# A nanobody against a DUF370 domain-containing protein

The starting design is a 125-residue nanobody (VHH): QVQLVESGGGLVQAGGSLRLSCAASGRTSSIYAMGWFRQAPGKEREFVAAISKTGTLIYYADSVKGRFTISRDNAKNTVYLQMNSLKPEDTAVYYCAADDRGGLLLISEDNVAYWGQGTQVTVSS

Its target is a DUF370 domain-containing protein from a Clostridiaceae bacterium: MILHIGEEKVVFISDIITIMDIEKTTTSNNTREFLKRCEEKGMIKTIGSDIPKSFIVTMRNGKQTVYLSPISSATLNKRIMKETDDIRRILPNDRE

Computed backbone of the complex, before any changes:
Amino acid sequence: MILHIGEEKVVFISDIITIMDIEKTTTSNNTREFLKRCEEKGMIKTIGSDIPKSFIVTMRNGKQTVYLSPISSATLNKRIMKETDDIRRILPNDRE
Amino acid sequence: QVQLVESGGGLVQAGGSLRLSCAASGRTSSIYAMGWFRQAPGKEREFVAAISKTGTLIYYADSVKGRFTISRDNAKNTVYLQMNSLKPEDTAVYYCAADDRGGLLLISEDNVAYWGQGTQVTVSS
């Protein structure tokens, strides 16, 4: 399962640790320190030149990446919920 | 507390250039993103440009891309806005803004912790 996160960029949904709204999430000291360390270590990837609305934290093969996406966290979460609903129709466990 | 002091505003002919500066003082170690907003008469204040603490993340409003350049000198706690190819539509009060909450980007007014007093930029035809 993949999630389109802006421009031509996609990520595997299973690699996603969290999706956060950029404007609303920097009130937490832990979140601020995490993002600061990520920027200092060069772990942040931008998607095009458009102003980002969300950031997506991924982990793949031990490598952490933070994507700055022009797509809102609300839209990204709706896309994930649609993909998850398709899986629940296949997996009887969650319907029972 | 943090204080932001802008300088470099003034009157300029269309096609000209100005360089704005904003020096931060006080508890500047808490500052992460810095940037510029502007407000034209009768309009809402709008985002112009922002730069992250490391200087590696830089964003511009579409209306100024290619004409304005933001830069930062962390040793002096100062952010700059080089404004080239100025148009009458750039006429506004320009406000320096800073985030102290750890936001990488300073795009929304809701994330601004500190504002400068503003400096007038007037572009005549």

Every structure and change in binding described here is computed, not measured. Numbering runs sequentially along each chain rather than by an antibody scheme.

The nanobody sits across a target helix and the neighbouring strands and loop. Its CDR1 meets the helix at the target's Lys36, while CDR2 hydrogen-bonds to the target's Glu39 and reaches Ile44, Leu68 and the Asp50–Pro52 stretch. CDR3 touches the target's Arg32, Leu35, Ile51 and Pro52. Each round mutates the best design so far, called the parent.

Round 1. The binder's Ile107, in CDR3, rests against the target's Ile51. Is I107N a predicted upgrade over the parent? No, it is a downgrade, and the variant has no reliable pose. A polar amide is plausibly a poorer partner for isoleucine, at least in this parent, which stays in place.

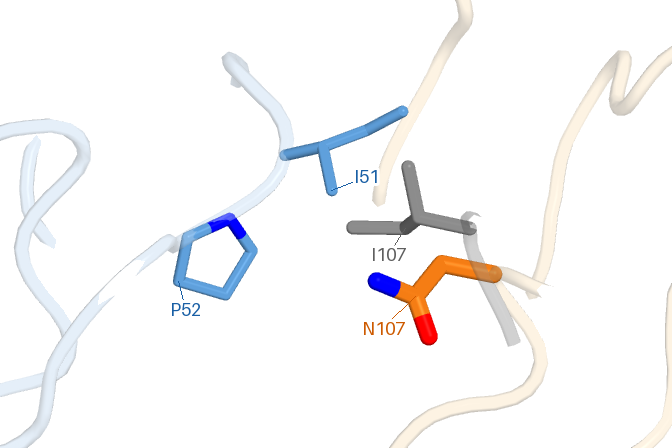
I107N near the target's Ile51 and Pro52, with the old side chain in gray, the new one in orange and target residues in blue. Dashes in these pictures mark polar contacts in a single prediction; the text counts only contacts that most of the models share.

Round 2. The binder's Thr56 hydrogen-bonds to the target's Glu39, the backbone of its Arg101 bonds to the target's Arg32, and its Ile107 touches the target's Ile51. Does T56V+R101I+I107F weaken the modelled interaction? Yes, it does, and the placement becomes uncertain. Valine lacks the hydroxyl that served Glu39, which may contribute, but the three mutations cannot be judged separately. None is kept.

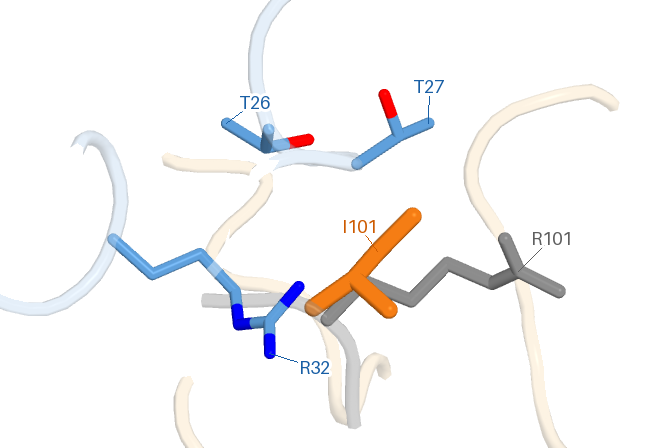
R101I, overlaid on the parent's pose, near the target's Thr26, Thr27 and Arg32.

Round 3. The binder's Asp100, in CDR3, has no lasting contact with the target. Would D100E be a favourable change for predicted binding? It is neutral. Glu100 also stays clear, although the binder's Tyr32 now touches the target's Glu39. A slightly longer acid away from the interface probably changes little, and the parent stands.

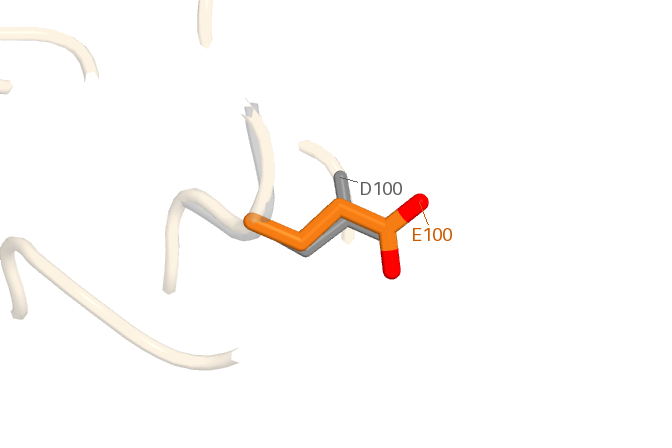
D100E, with the old binder overlaid on the new pose and no target residue close enough to draw.

Round 4. The binder's Ser108, also in CDR3, makes no consistent target contact. How is computed binding affected by S108A? It isn't, really. Alanine makes none either, suggesting that the serine hydroxyl does little for the interface. Ser108 stays.

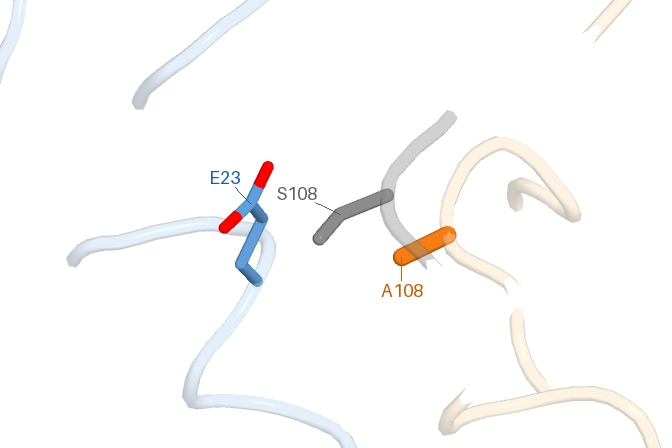
S108A near the target's Glu23.

Round 5. The binder's Leu105, in CDR3, lies against the target's Pro52. Would the L105R variant be expected to lose grip? Yes, its predicted grip loosens, and no dependable pose emerges. Arginine likely brings a charge into a spot better suited to a nonpolar group. The mutation is dropped.

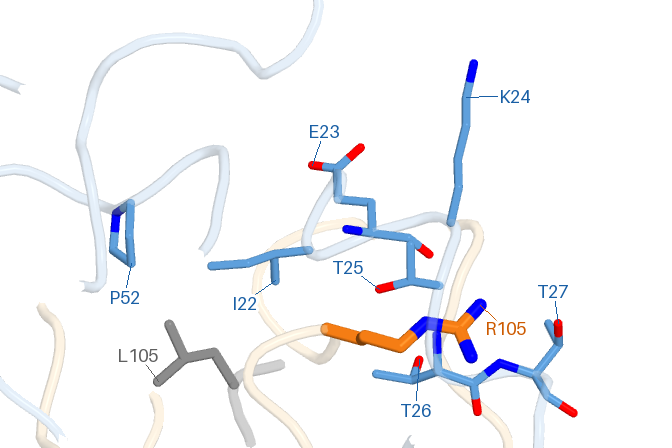
L105R, overlaid on the parent's pose, near the target's Ile22 through Thr27 and Pro52.

Round 6. The binder's Leu57, in CDR2, nestles among the target's Glu39, Ile44 and Leu68. Is L57F likely to gain or lose affinity? It is predicted to lose a great deal, with no trustworthy placement on the target. Phenylalanine is still hydrophobic, so the likely problem is fitting a broad, rigid ring into this space. Leu57 stays.

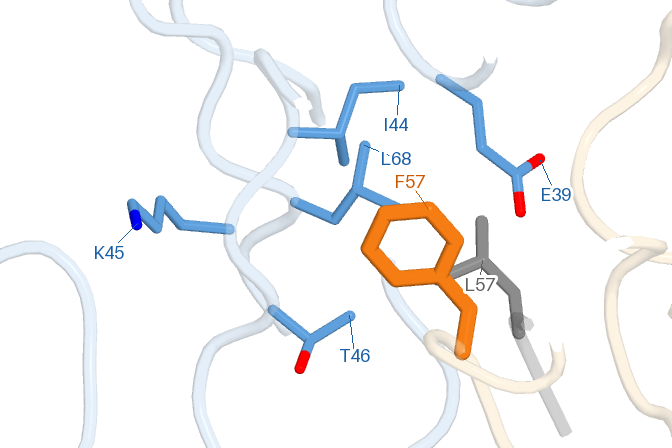
L57F near the target's Glu39, Ile44, Lys45, Thr46 and Leu68.

Round 7. The binder's Thr54 and Thr56 both hydrogen-bond to the target's Glu39, and its Ile107 contacts the target's Ile51. Is T54K+T56S+I107N a predicted upgrade? Yes, and it becomes the parent. The binder's Lys54 lies along the target's Glu39 and Glu40, bonding to Glu39 through its backbone. Its Ser56 keeps a side-chain bond to Glu39, adds backbone bonds to the target's Glu39 and Thr46, and touches Ile44. Its Asn107 still meets the target's Ile51.

Nearby, the binder's Leu57 trades the target's Ile44 for Thr46 and Pro52, its Tyr59 leaves the target's Asp50, and its Tyr60 pairs backbones with the target's Ser49. Since I107N alone was a setback, the CDR2 pair plausibly drives the gain, though this round cannot divide the credit.

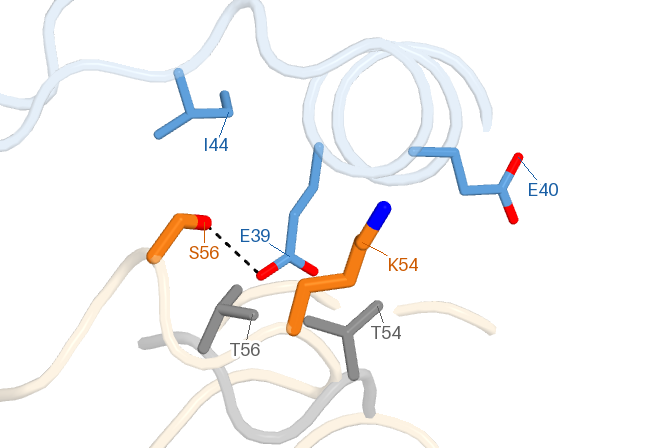
T54K+T56S near the target's Glu39, Glu40 and Ile44.

Round 8. The binder's Asn111, in CDR3, has no steady partner on the target. Does N111F weaken the modelled interaction? Yes, it weakens it. Phe111 does reach the target's Thr26, so the contacts do not explain the loss, and an added contact is evidently no guarantee of improvement. The parent is unchanged.

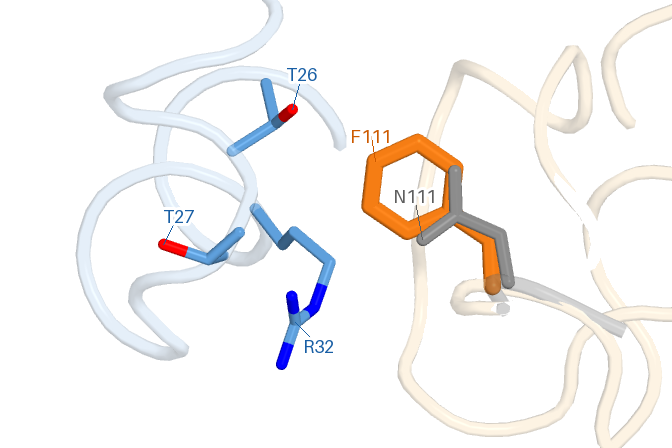
N111F near the target's Thr26, Thr27 and Arg32.

Round 9. The binder's Lys54 lies along the target's Glu39 and Glu40, with a backbone bond to Glu39. Would the reversion K54T be favourable for predicted binding? No, it is strongly unfavourable, and the pose becomes unreliable. This isolates one mutation from round 7 and shows that lysine matters alongside the other two, probably because its length and positive charge suit the acidic pair. Lys54 stays.

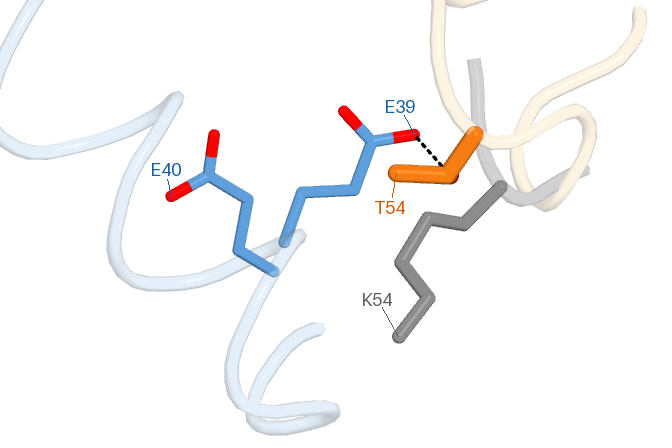
K54T near the target's Glu39 and Glu40.

Round 10. The binder's Tyr59, in CDR2, covers the target's Ile51 and Pro52. How is computed binding affected by Y59I? Hardly at all. Ile59 keeps only the contact with Ile51, while the binder's Phe47 loses that same partner and its Tyr60 loses the target's Ser49. These contacts appear dispensable here, but with nothing gained, Tyr59 is retained.

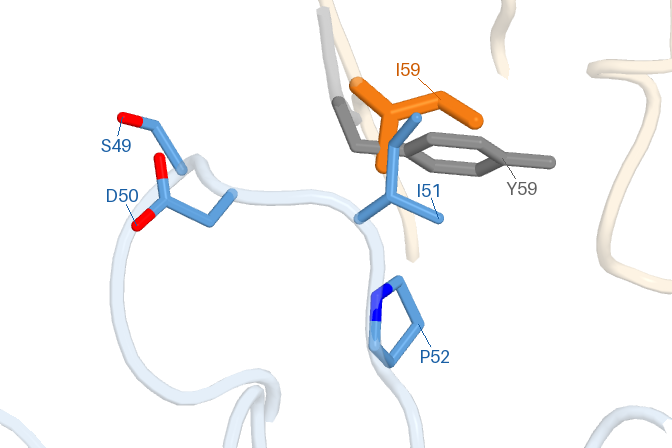
Y59I near the target's Ser49, Asp50, Ile51 and Pro52.

Round 11. The binder's Tyr32, in CDR1, leans on the target's Lys36 and hydrogen-bonds to it. Would the Y32D variant be expected to lose grip? Yes, its predicted grip loosens. Asp32 still touches Lys36 and even forms a salt bridge with it, but an exposed ion pair may be worth less than tyrosine's broad ring and hydrogen bond. Tyr32 stays.

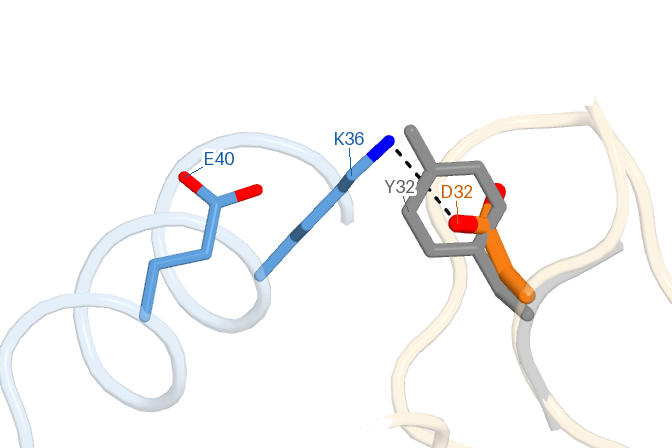
Y32D near the target's Lys36 and Glu40.

Round 12. The binder's Leu57 now contacts the target's Thr46, Pro52 and Leu68. Is L57I likely to gain or lose affinity? It is predicted to gain, and becomes the parent. Ile57 settles against the target's Ile44 and Leu68. The binder's Ser56 gives up Ile44, and its framework Lys65 reaches the target's Asp50. Together with L57F, this suggests a site sensitive to shape, where isoleucine's earlier branch fits better than leucine and a ring fits poorly.

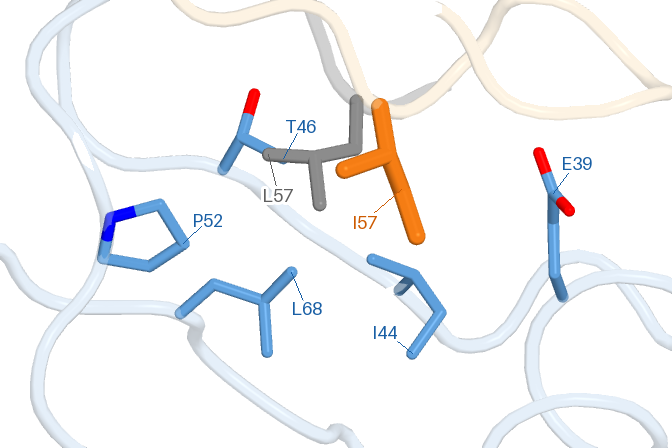
L57I near the target's Glu39, Ile44, Thr46, Pro52 and Leu68.

Round 13. The binder's Leu104, in CDR3, sits against the target's Leu35. Is L104S a predicted upgrade? No, it is a large downgrade, leaving no convincing pose. Small, polar serine presumably cannot replace the hydrophobic contact between two leucines, which looks like an anchor. Leu104 is kept.

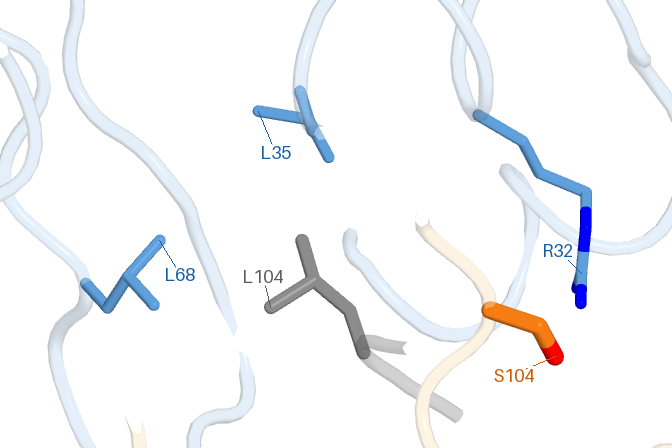
L104S, overlaid on the parent's pose, near the target's Arg32, Leu35 and Leu68.

Round 14. In the parent that carries Ile57, the binder's Lys54 still lies along the target's Glu39 and Glu40. Does K54T weaken the modelled interaction here? Yes, though less severely than in round 9. Thr54 touches and hydrogen-bonds to Glu39 but misses Glu40, and the binder's Ser56 loses its backbone bond to Glu39. Lysine seems to span the acidic pair while supporting the neighbouring loop geometry, and it stays.

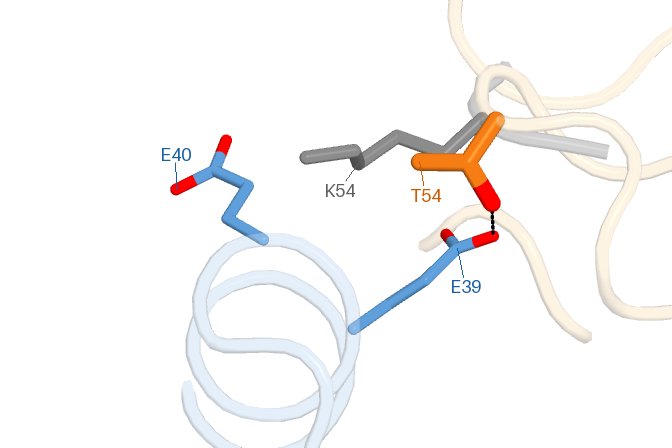
K54T in the Ile57 background, near the target's Glu39 and Glu40.

Round 15. The binder's Ser108 still has no regular contact with the target. Would S108R be favourable for predicted binding? Yes, it is favourable, and it is carried forward. Arg108 only grazes the target's Glu23. The binder's Arg101 regains a backbone bond to the target's Arg32, while its Lys65 leaves the target's Ser49. A long, positive side chain may feel an attraction to Glu23 that serine and alanine cannot, though so light a contact makes this tentative.

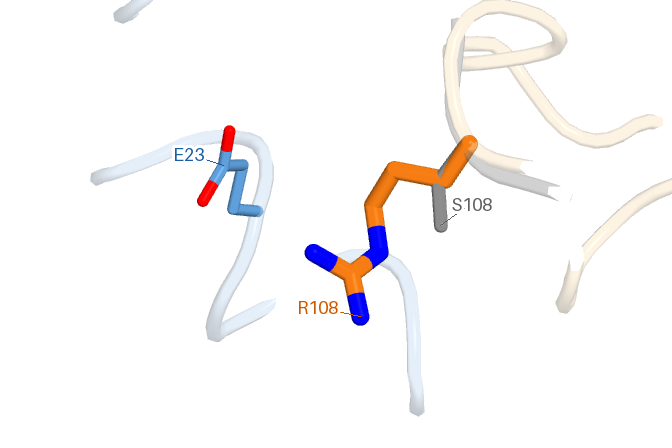
S108R near the target's Glu23.

Round 16. The binder's Ala33, in CDR1, makes no stable target contact. How is computed binding affected by A33L? It is essentially unchanged. Leu33 finds no partner either, although the binder's Lys65 returns to the target's Ser49. The added bulk seems to miss the interface, and Ala33 stays.

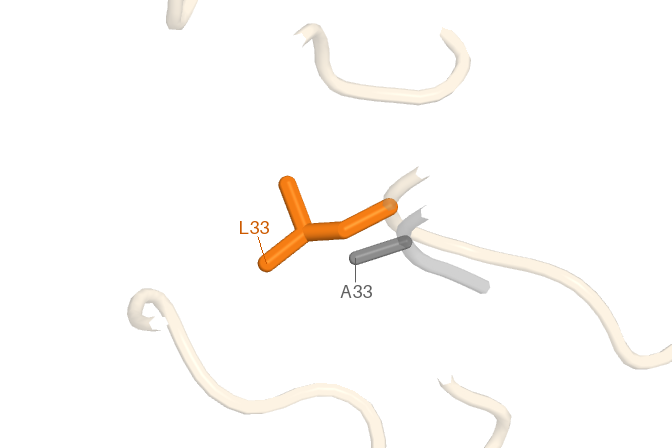
A33L, with no target residue close enough to draw.

Round 17. The binder's Leu105 now touches the target's Ile22 and Glu23. Would the L105F variant be expected to lose grip? No, its predicted grip tightens, and it becomes the parent. Phe105 reaches the target's Ile22, Thr26, Leu35 and Leu68. The backbone bond to the target's Arg32 passes from the binder's Arg101 to Gly102, and those two arginines no longer sit close. The binder's Tyr32 and Lys65 also pick up the target's Glu39 and Ser49, respectively. The ring probably fills a largely nonpolar hollow better than leucine, which also fits arginine's poor showing there.

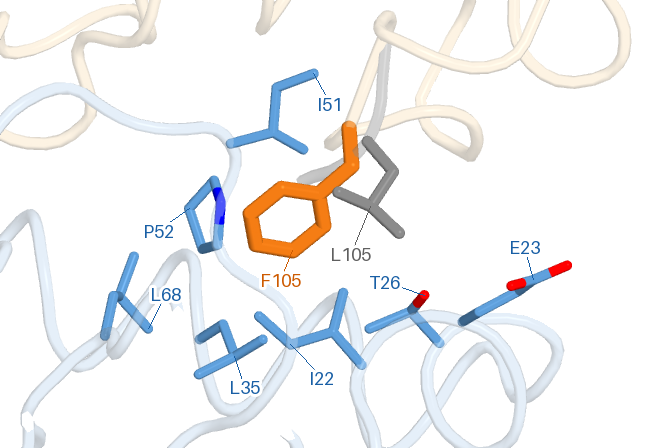
L105F near the target's Ile22, Glu23, Thr26, Leu35, Ile51, Pro52 and Leu68.

Round 18. The binder's Tyr32 touches and hydrogen-bonds to the target's Lys36 and Glu39, its Lys54 engages the target's Glu39 and Glu40, and its Ile57 meets the target's Ile44 and Leu68. Is Y32W+K54L+I57P likely to gain or lose affinity? It is predicted to lose heavily, and no credible pose remains. Tryptophan lacks the hydroxyl, leucine lacks the charge and proline constrains the backbone. Any of these could contribute, and none is kept.

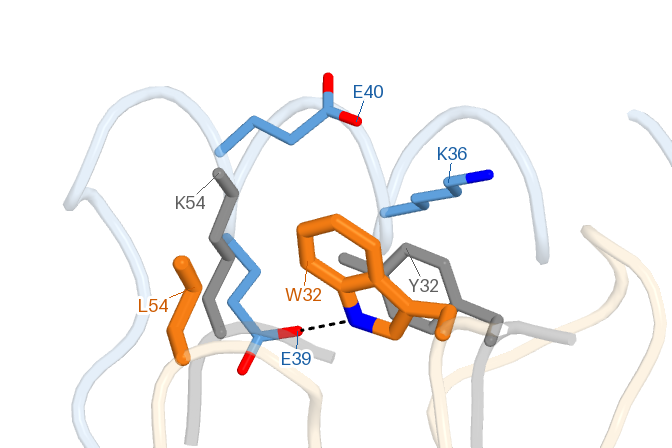
Y32W+K54L near the target's Lys36, Glu39 and Glu40.

The best design overall comes from round 17 and carries T54K+T56S+L57I+L105F+I107N+S108R. Its interface is confidently modelled, and its predicted binding is far better than the starting design's.

Its sequence is: QVQLVESGGGLVQAGGSLRLSCAASGRTSSIYAMGWFRQAPGKEREFVAAISKKGSIIYYADSVKGRFTISRDNAKNTVYLQMNSLKPEDTAVYYCAADDRGGLFLNREDNVAYWGQGTQVTVSS

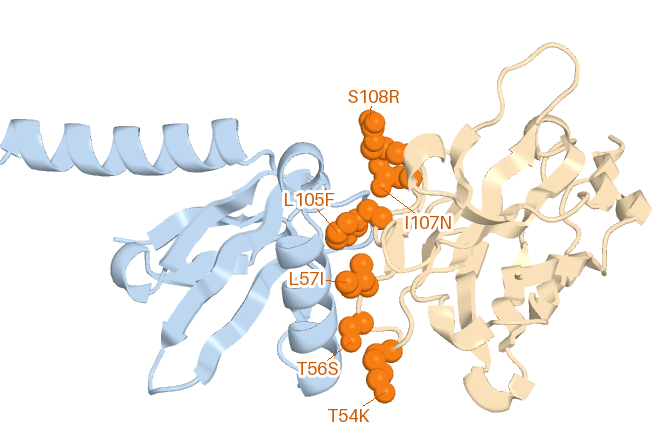
The final complex, with the target in pale blue, the binder in pale orange and side chains that differ from the start as orange spheres.

Against this target, the predictions favour a polar network beside well-fitted hydrophobic contacts. The target's Glu39 is the polar hub, taking hydrogen bonds from the binder's Tyr32, Ser52 and Ser56 and from the backbone of residues 54 to 56. Binder position 54 prefers long, positive lysine to threonine, and position 32 prefers tyrosine to aspartate against the target's Lys36. At the edges, the binder's Arg108 and Lys65 form salt bridges with the target's Glu23 and Asp50 in the final model, although Lys65 is never varied.

On the hydrophobic side, the predictions favour isoleucine at binder position 57 against the target's Ile44 and Leu68, leucine at 104 against the target's Leu35, and phenylalanine at 105 among the target's Ile22, Thr26, Leu35 and Leu68. Binder positions 33, 59 and 100 tolerate the substitutions tried, and Asn107 is supported only in company with the CDR2 mutations. The changes to avoid are phenylalanine at 57 or 111, a small polar residue at 104, a positive charge at 105, and giving up Lys54 or Tyr32 for a short polar side chain.